# Reading a minibinder's interface with a Variovorax plasmid stabilization protein

The surface this binder covers is mostly helical, with a connecting loop and a short stretch of strand, and it mixes hydrophobic side chains with many charged ones. It belongs to a plasmid stabilization system protein from Variovorax.

Target sequence: MTELFGVEMTPQAEDDLERLFEFLVARSETLEELDHAQHVLHELRTSIKKRLAENPWAYRKASDGRRTTRRELIVGLGSTGYVALYEILPGREVRVLAIRHQREEDYH

Starting minibinder, 89 residues: LSRKEHEKLRFKLQVLVEGQKETVDSKIETAAKQARKVREAGGKASPESVRELRRLIRAAGEAIEYLLQLKAALAPLEEIAAREEAEAQ

The predicted pose of the binder on its target:
């Protein structure tokens, strides 16, 4: 049995999720778009926690390139992507530091 | 606001309430995990560990306050919708 990592969302990462969610709701014009906003919130939490608990070493190093323990997980949800910045800590712990929308230029 | 605008706002607030419940649950879980770490350290919990617990509790409390505000904003809109539905039957 593979031992899972403990994944913790920092307050900053939770605030980032809240702002992303509020943005999606604010721009929604249809019930389908509102349902999508809820899906994004749920999937970001669920996918981030699950994938990082399984293998936080599987994903790319953060753009600064110097720290092997600071990494980024990309979560794609339809035509949009989100990036979770995290750090791997001693004792099989992971802290999610920030969450942001993937830049629009990456889709065209 | 027109009837259509009130309906759009009601649906947006419903979605915001449900999403905020998830945020509250997540922040409470995070605080609970830290509280167990502090408890398990006994009298040897670092000042940083205790300070983090207080920060997490504060964050959960703020999320709860926002949830209550969203519910308060939603309640009158739901009462209007319920009255209109009853009148249509």
């Amino acid at each position: 049995m593979t031992e899972l990592f403990g994944v913790e969302m920092t307050p900053q990462a939770e605030d980032d999720l809240e702002r992303l969610f509020e943005f999606l709701v604010a721009r929604s014009e249809t019930l389908e778009e509102l349902d999508h906003a809820q899906h994004v919130l749920h999937e970001l939490r669920t996918s981030i926690k699950k994938r990082l608990a399984e293998n936080p070493w599987a994903y790319r190093k953060a753009s600064d390139g110097r720290r092997t323990t600071r990494r980024e997980l990309i979560v794609g949800l339809g035509s949009t992507g989100y990036v979770a910045l995290y750090e791997i800590l001693p004792g099989r712990e992971v802290r999610v530091l920030a969450i942001r929308h993937q830049r629009e230029e990456d889709y065209h | 606001l027109s009837r259509k605008e009130h309906e759009k706002l009601r649906f947006k607030l419903q979605v915001l309430v449900e999403g905020q419940k998830e945020t509250v649950d997540s922040k409470i879980e995070t605080a609970a995990k830290q509280a167990r770490k502090v408890r398990e350290a006994g009298g040897k919990a670092s000042p940083e560990s205790v300070r983090e617990l207080r920060r997490l509790i504060r964050a959960a409390g703020e999320a709860i306050e926002y949830l209550l505000q969203l519910k308060a904003a939603l309640a009158p809109l739901e009462e209007i919708a319920a009255r209109e539905e009853a009148e249509a039957q």

Every structure and binding effect here is a computed estimate, presumably reasonable but never measured. Each step makes one edit to the template, meaning the best binder design so far.

## 1. Leu16 to Ala

Is Leu16 to Ala an improvement or a regression in binding? A large predicted regression. Leu16, on the binder's first helix, rests against the target's Phe21, Glu22 and Val25. With alanine, no reliable bound arrangement emerges, probably because a methyl group cannot fill that space. The template keeps leucine.

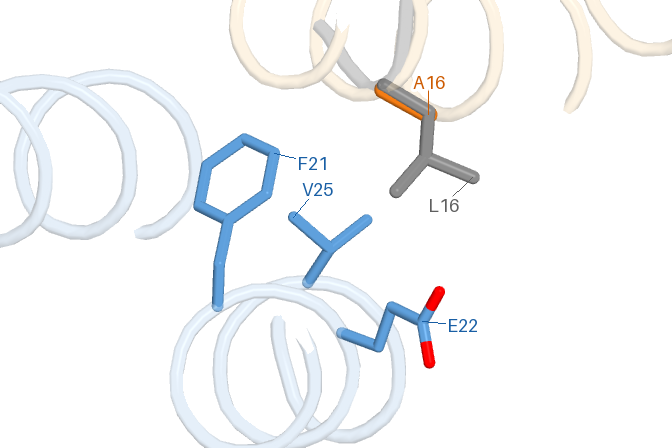
Leu16 to Ala, overlaid on the earlier pose, with the old side chain gray, the new one orange and target Phe21, Glu22 and Val25 blue. Throughout, dashed lines are the polar contacts of just the one model drawn; the text counts only contacts that most of the models share.

## 2. Ala63 to Ser

How should we rate Ala63 to Ser? Most likely beneficial, by prediction. Neither side chain at this second-helix position makes lasting contact with the target, so the contacts do not explain the gain. Ser63 enters the template.

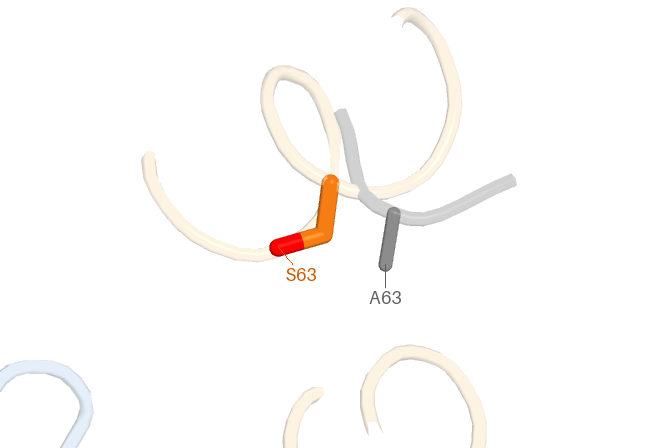
Ala63 to Ser, with no target residue close enough to draw.

## 3. Lys27 to Gly

Does Lys27 to Gly bind more tightly than the template? No, predicted binding is far weaker. The first-helix lysine lies against target Pro11 and Glu14 and forms a salt bridge with Asp15. Glycine offers neither packing nor charge and can loosen a helix, any of which may explain why the binder's placement becomes uncertain. Lysine stays.

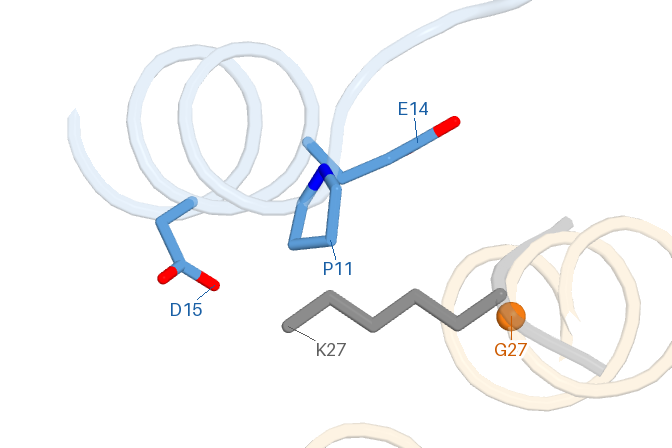
Lys27 to Gly, overlaid on the earlier pose beside target Pro11, Glu14 and Asp15.

## 4. Asp25 to Gly

Does Asp25 to Gly improve on the template or set it back? It sets predicted binding back severely, leaving no trustworthy pose. Asp25 has no steady partner on the target, so lost contacts cannot account for this. Glycine's flexibility may instead destabilize the first helix, which carries most of the interface. The edit is dropped.

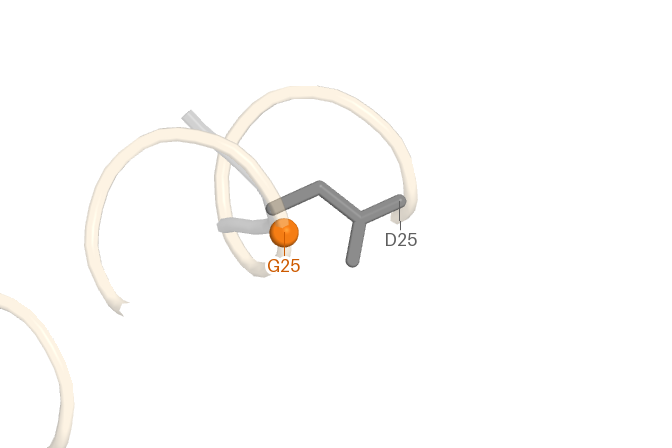
Asp25 to Gly, overlaid on the earlier pose, with no target residue near enough to show.

## 5. Phe11 to Gln

What is the verdict on Phe11 to Gln? Very harmful, the prediction suggests. The ring extends from the binder's first helix to meet target Leu31. Glutamine's polar amide is presumably a poor partner for that hydrocarbon side chain, and the variant finds no convincing fit. Phe11 remains.

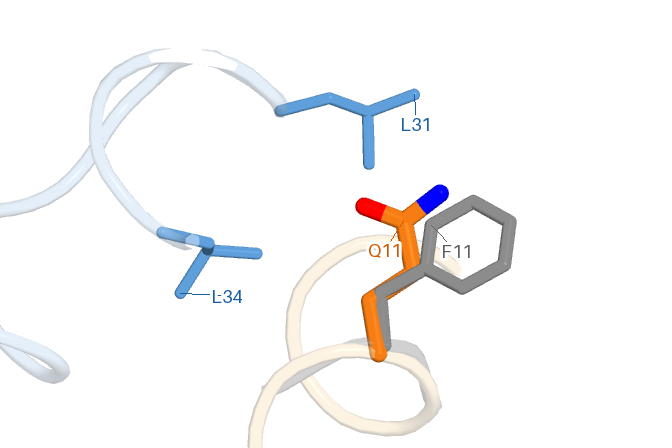
Phe11 to Gln, overlaid on the earlier pose near target Leu31 and Leu34.

## 6. Glu18 to Gln

Does the binder hold on more tightly with Glu18 to Gln? No, computed binding is essentially unchanged. Both side chains only graze target Gln38 from the first helix, so the charge here seems to matter little. The template is unchanged.

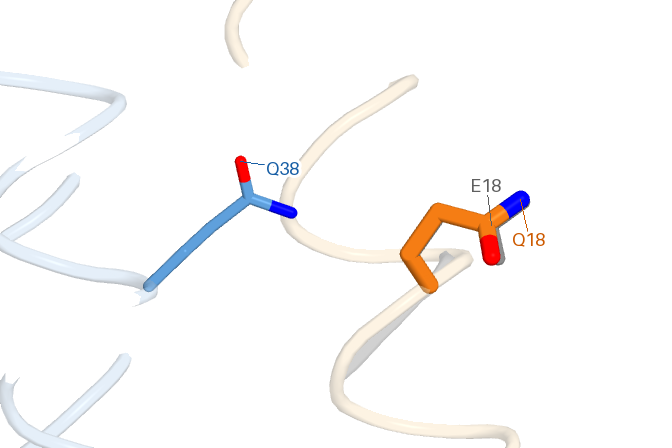
Binder Glu18 to Gln, next to target Gln38.

## 7. Val15 to Glu

Is Val15 to Glu a gain or a loss for binding? A heavy predicted loss. This first-helix valine nestles among target Phe21, Leu34 and Gln38. Glutamate would bring a charge into a largely hydrophobic patch, and the cost of shedding its water may be why the complex is no longer modelled reliably. Valine is retained.

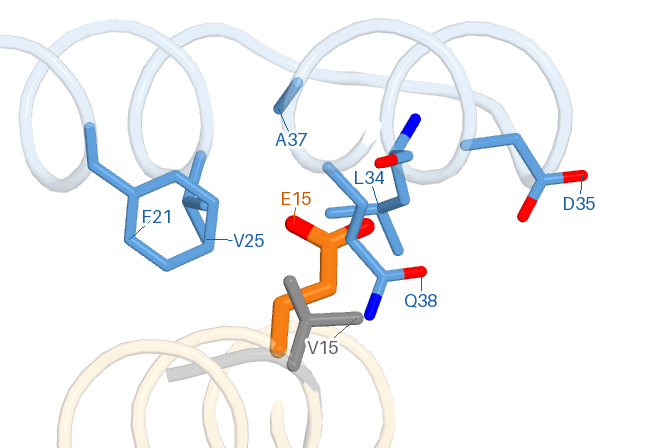
Val15 to Glu, overlaid on the earlier pose among target residues including Phe21, Val25, Leu34 and Gln38.

## 8. Lys8 to Met

How does Lys8 to Met rate? Probably beneficial, as modelled. Early in the first helix, the lysine forms a salt bridge with Glu29 in the target's loop. Methionine instead leans on target Thr30, while binder Val15 loses its contact with target Leu34. Exposed salt bridges often contribute little because water competes for the charges, so nonpolar packing may be the better bargain. Met8 is carried forward with Ser63.

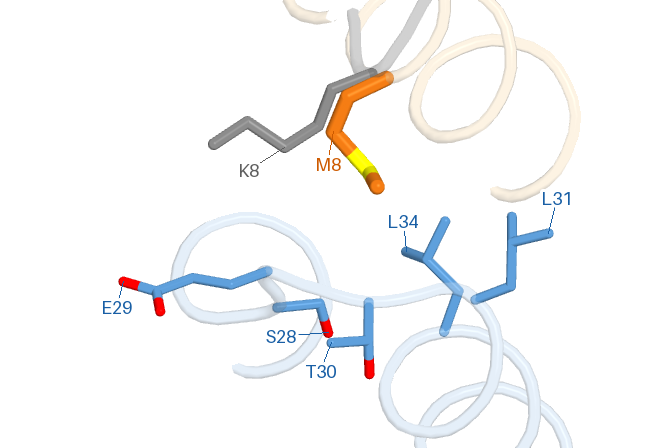
Lys8 to Met, beside target Ser28, Glu29, Thr30, Leu31 and Leu34.

## 9. Phe11 to Tyr

Does Phe11 to Tyr tighten binding? No, the prediction is about the same. Tyrosine sits against target Leu31 just as phenylalanine does. Set beside the glutamine result, this suggests that a polar tip is acceptable as long as the ring is there. The template keeps phenylalanine.

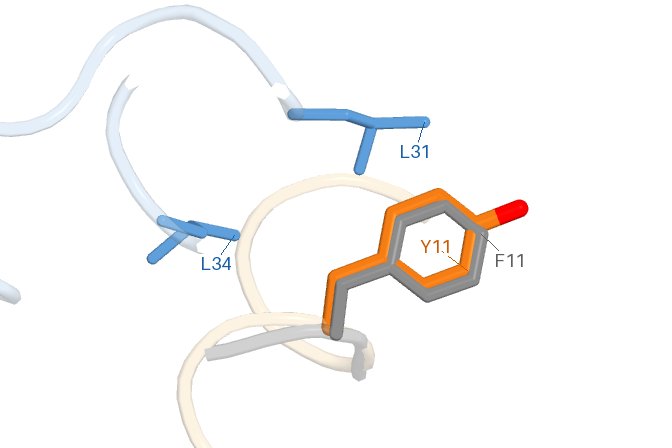
Phe11 to Tyr, with target Leu31 and Leu34.

## 10. Gln20 to Ala

Is Gln20 to Ala an improvement or a regression? A predicted improvement. Either residue at this first-helix position only brushes target Glu18, and the changes appear elsewhere. Binder Thr23 gains packing against target Glu18, while binder Tyr66 loses its packing against target Glu22. The smaller, helix-favoring alanine may let the helix settle a little differently. Ala20 joins the template.

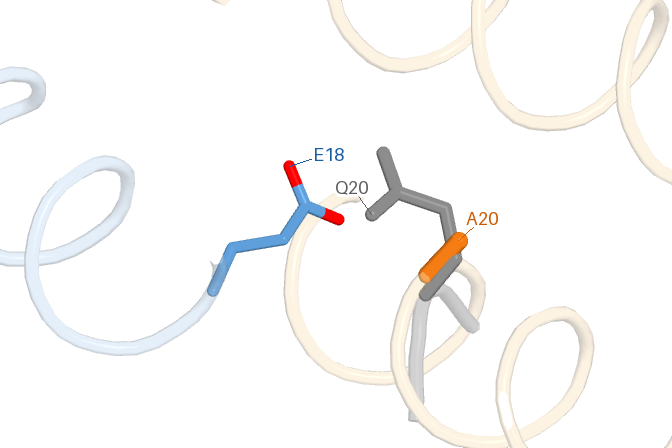
Gln20 to Ala, near target Glu18.

## 11. Lys12 to Asn

How should we judge Lys12 to Asn? It is expected to be very harmful. From the first helix, Lys12 runs along target Val25 and Leu34 and hydrogen-bonds to the target backbone at Ala26 and Ser28. Asparagine is probably too short to do both jobs, and the binder cannot be placed with confidence. Lys12 stays.

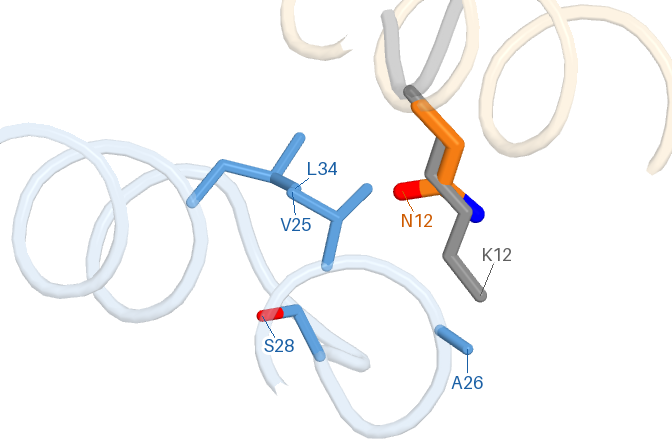
Lys12 to Asn, overlaid on the earlier pose with target Val25, Ala26, Ser28 and Leu34.

## 12. Lys33 to Met

Is binding tighter with Lys33 to Met? No, it is modelled as much the same. The first-helix lysine scarcely reaches target Glu8, and methionine makes no persistent contact. Binder Thr30 also loses its hydrogen bond to target Glu8, apparently at little cost. The edit is not kept.

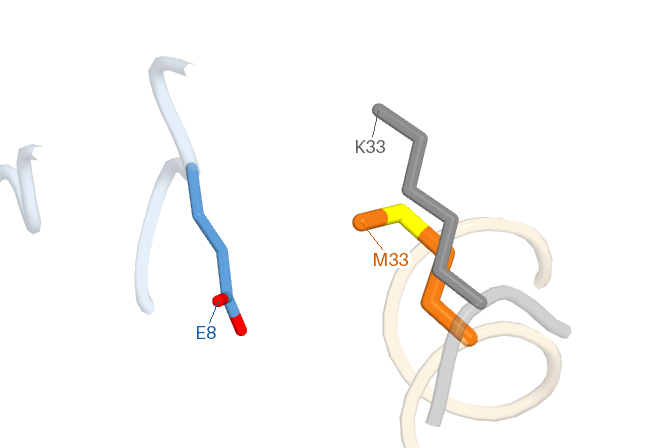
Lys33 to Met, near target Glu8.

## 13. Thr30 to Tyr

Is Thr30 to Tyr better or worse than the template? Neither; it is predicted to perform on par. The first-helix threonine touches and hydrogen-bonds to target Glu8. Tyrosine spreads across target Glu8, Met9, Thr10 and Pro11 and hydrogen-bonds to Arg95. However, binder Lys27 loses its packing with target Glu14, as does binder Ala59 with target Pro11. The gains and losses plausibly cancel, and Thr30 remains.

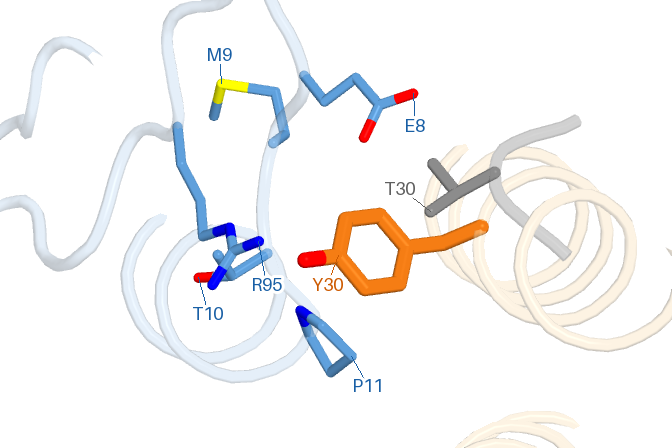
Thr30 to Tyr, with target Glu8, Met9, Thr10, Pro11 and Arg95.

## 14. Tyr66 to His

What rating does Tyr66 to His earn? Most likely neutral, by prediction. From the second helix, tyrosine rests on target Glu18 and hydrogen-bonds to target Glu22. Histidine gives up the packing but preserves the bond, which may be enough here. The template retains tyrosine.

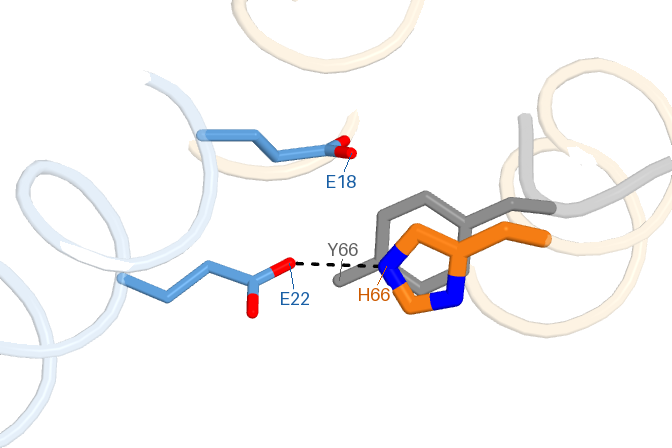
Tyr66 to His, beside target Glu18 and Glu22.

## 15. Glu22 to Thr

Does the binder grip more tightly with Glu22 to Thr? No, predicted binding hardly moves. This first-helix glutamate hydrogen-bonds to target His42 and forms a salt bridge with Arg45. Threonine only skims that arginine, and binder Lys27 loses its packing with target Glu14. Perhaps water replaces the polar pairings at little cost. Glutamate stays.

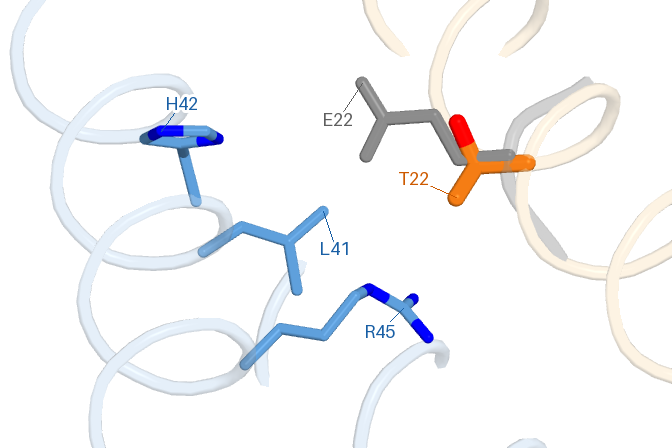
Binder Glu22 to Thr, with target Leu41, His42 and Arg45.

## 16. Lys12 to Trp

Is Lys12 to Trp an advance or a setback? A large setback in the prediction, with no dependable binding pose. Tryptophan offers ample nonpolar surface, but its rigid rings probably cannot follow lysine's path past target Val25 and Leu34 to the backbone of Ala26 and Ser28. Like asparagine, it lacks a long, flexible chain with a charged tip. The template keeps lysine.

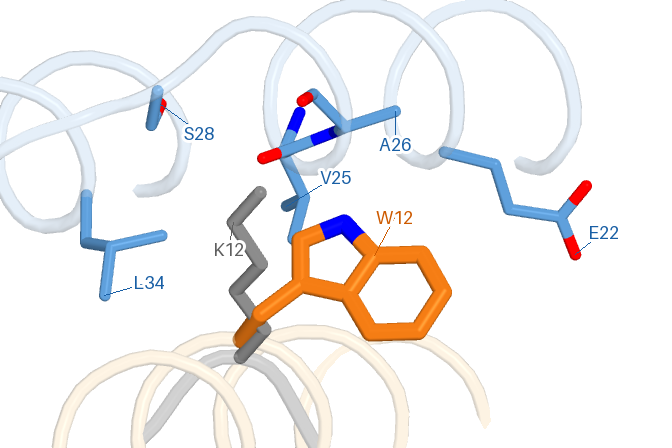
Lys12 to Trp, overlaid on the earlier pose with target Glu22, Val25, Ala26, Ser28 and Leu34.

## What this target wants from a binder

The best design combines Ala63 to Ser, Lys8 to Met and Gln20 to Ala. It ranks far above the start in predicted binding, and its interface is modelled with confidence.

Final sequence: LSRKEHEMLRFKLQVLVEGAKETVDSKIETAAKQARKVREAGGKASPESVRELRRLIRAAGESIEYLLQLKAALAPLEEIAAREEAEAQ

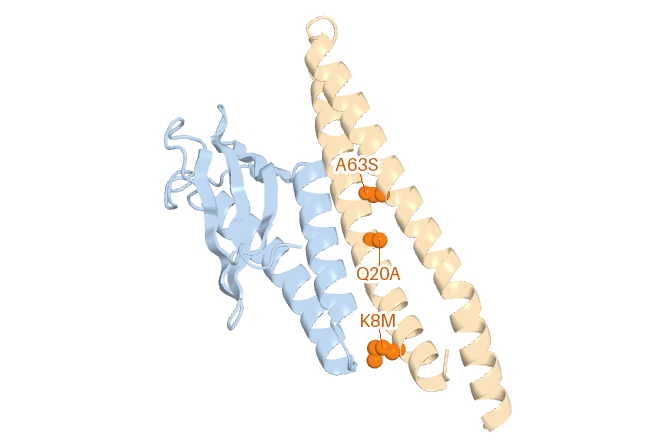
The final complex, with the target pale blue, the binder pale orange and the side chains that differ from the start as orange spheres.

The predictions favor a first helix that covers the target's hydrophobic patch around Phe21, Val25 and Leu31. On the binder, that means an aromatic ring at position 11, a compact nonpolar residue at 15 and leucine's bulk at 16. They also favor lysine at 12, reaching the target's backbone, and at 27, pairing with target Asp15. Methionine at 8, alanine at 20 and serine at 63 each help, the last for no evident reason.

Binder positions 18, 22, 30, 33 and 66 tolerate the edits tried, even where contacts come or go. The predictions argue against shrinking Leu16, putting a charge at Val15, trading the ring of Phe11 for an amide, or giving Lys12 a short or bulky replacement. They also disfavor glycine within the first helix, even at a position with no steady contact with the target.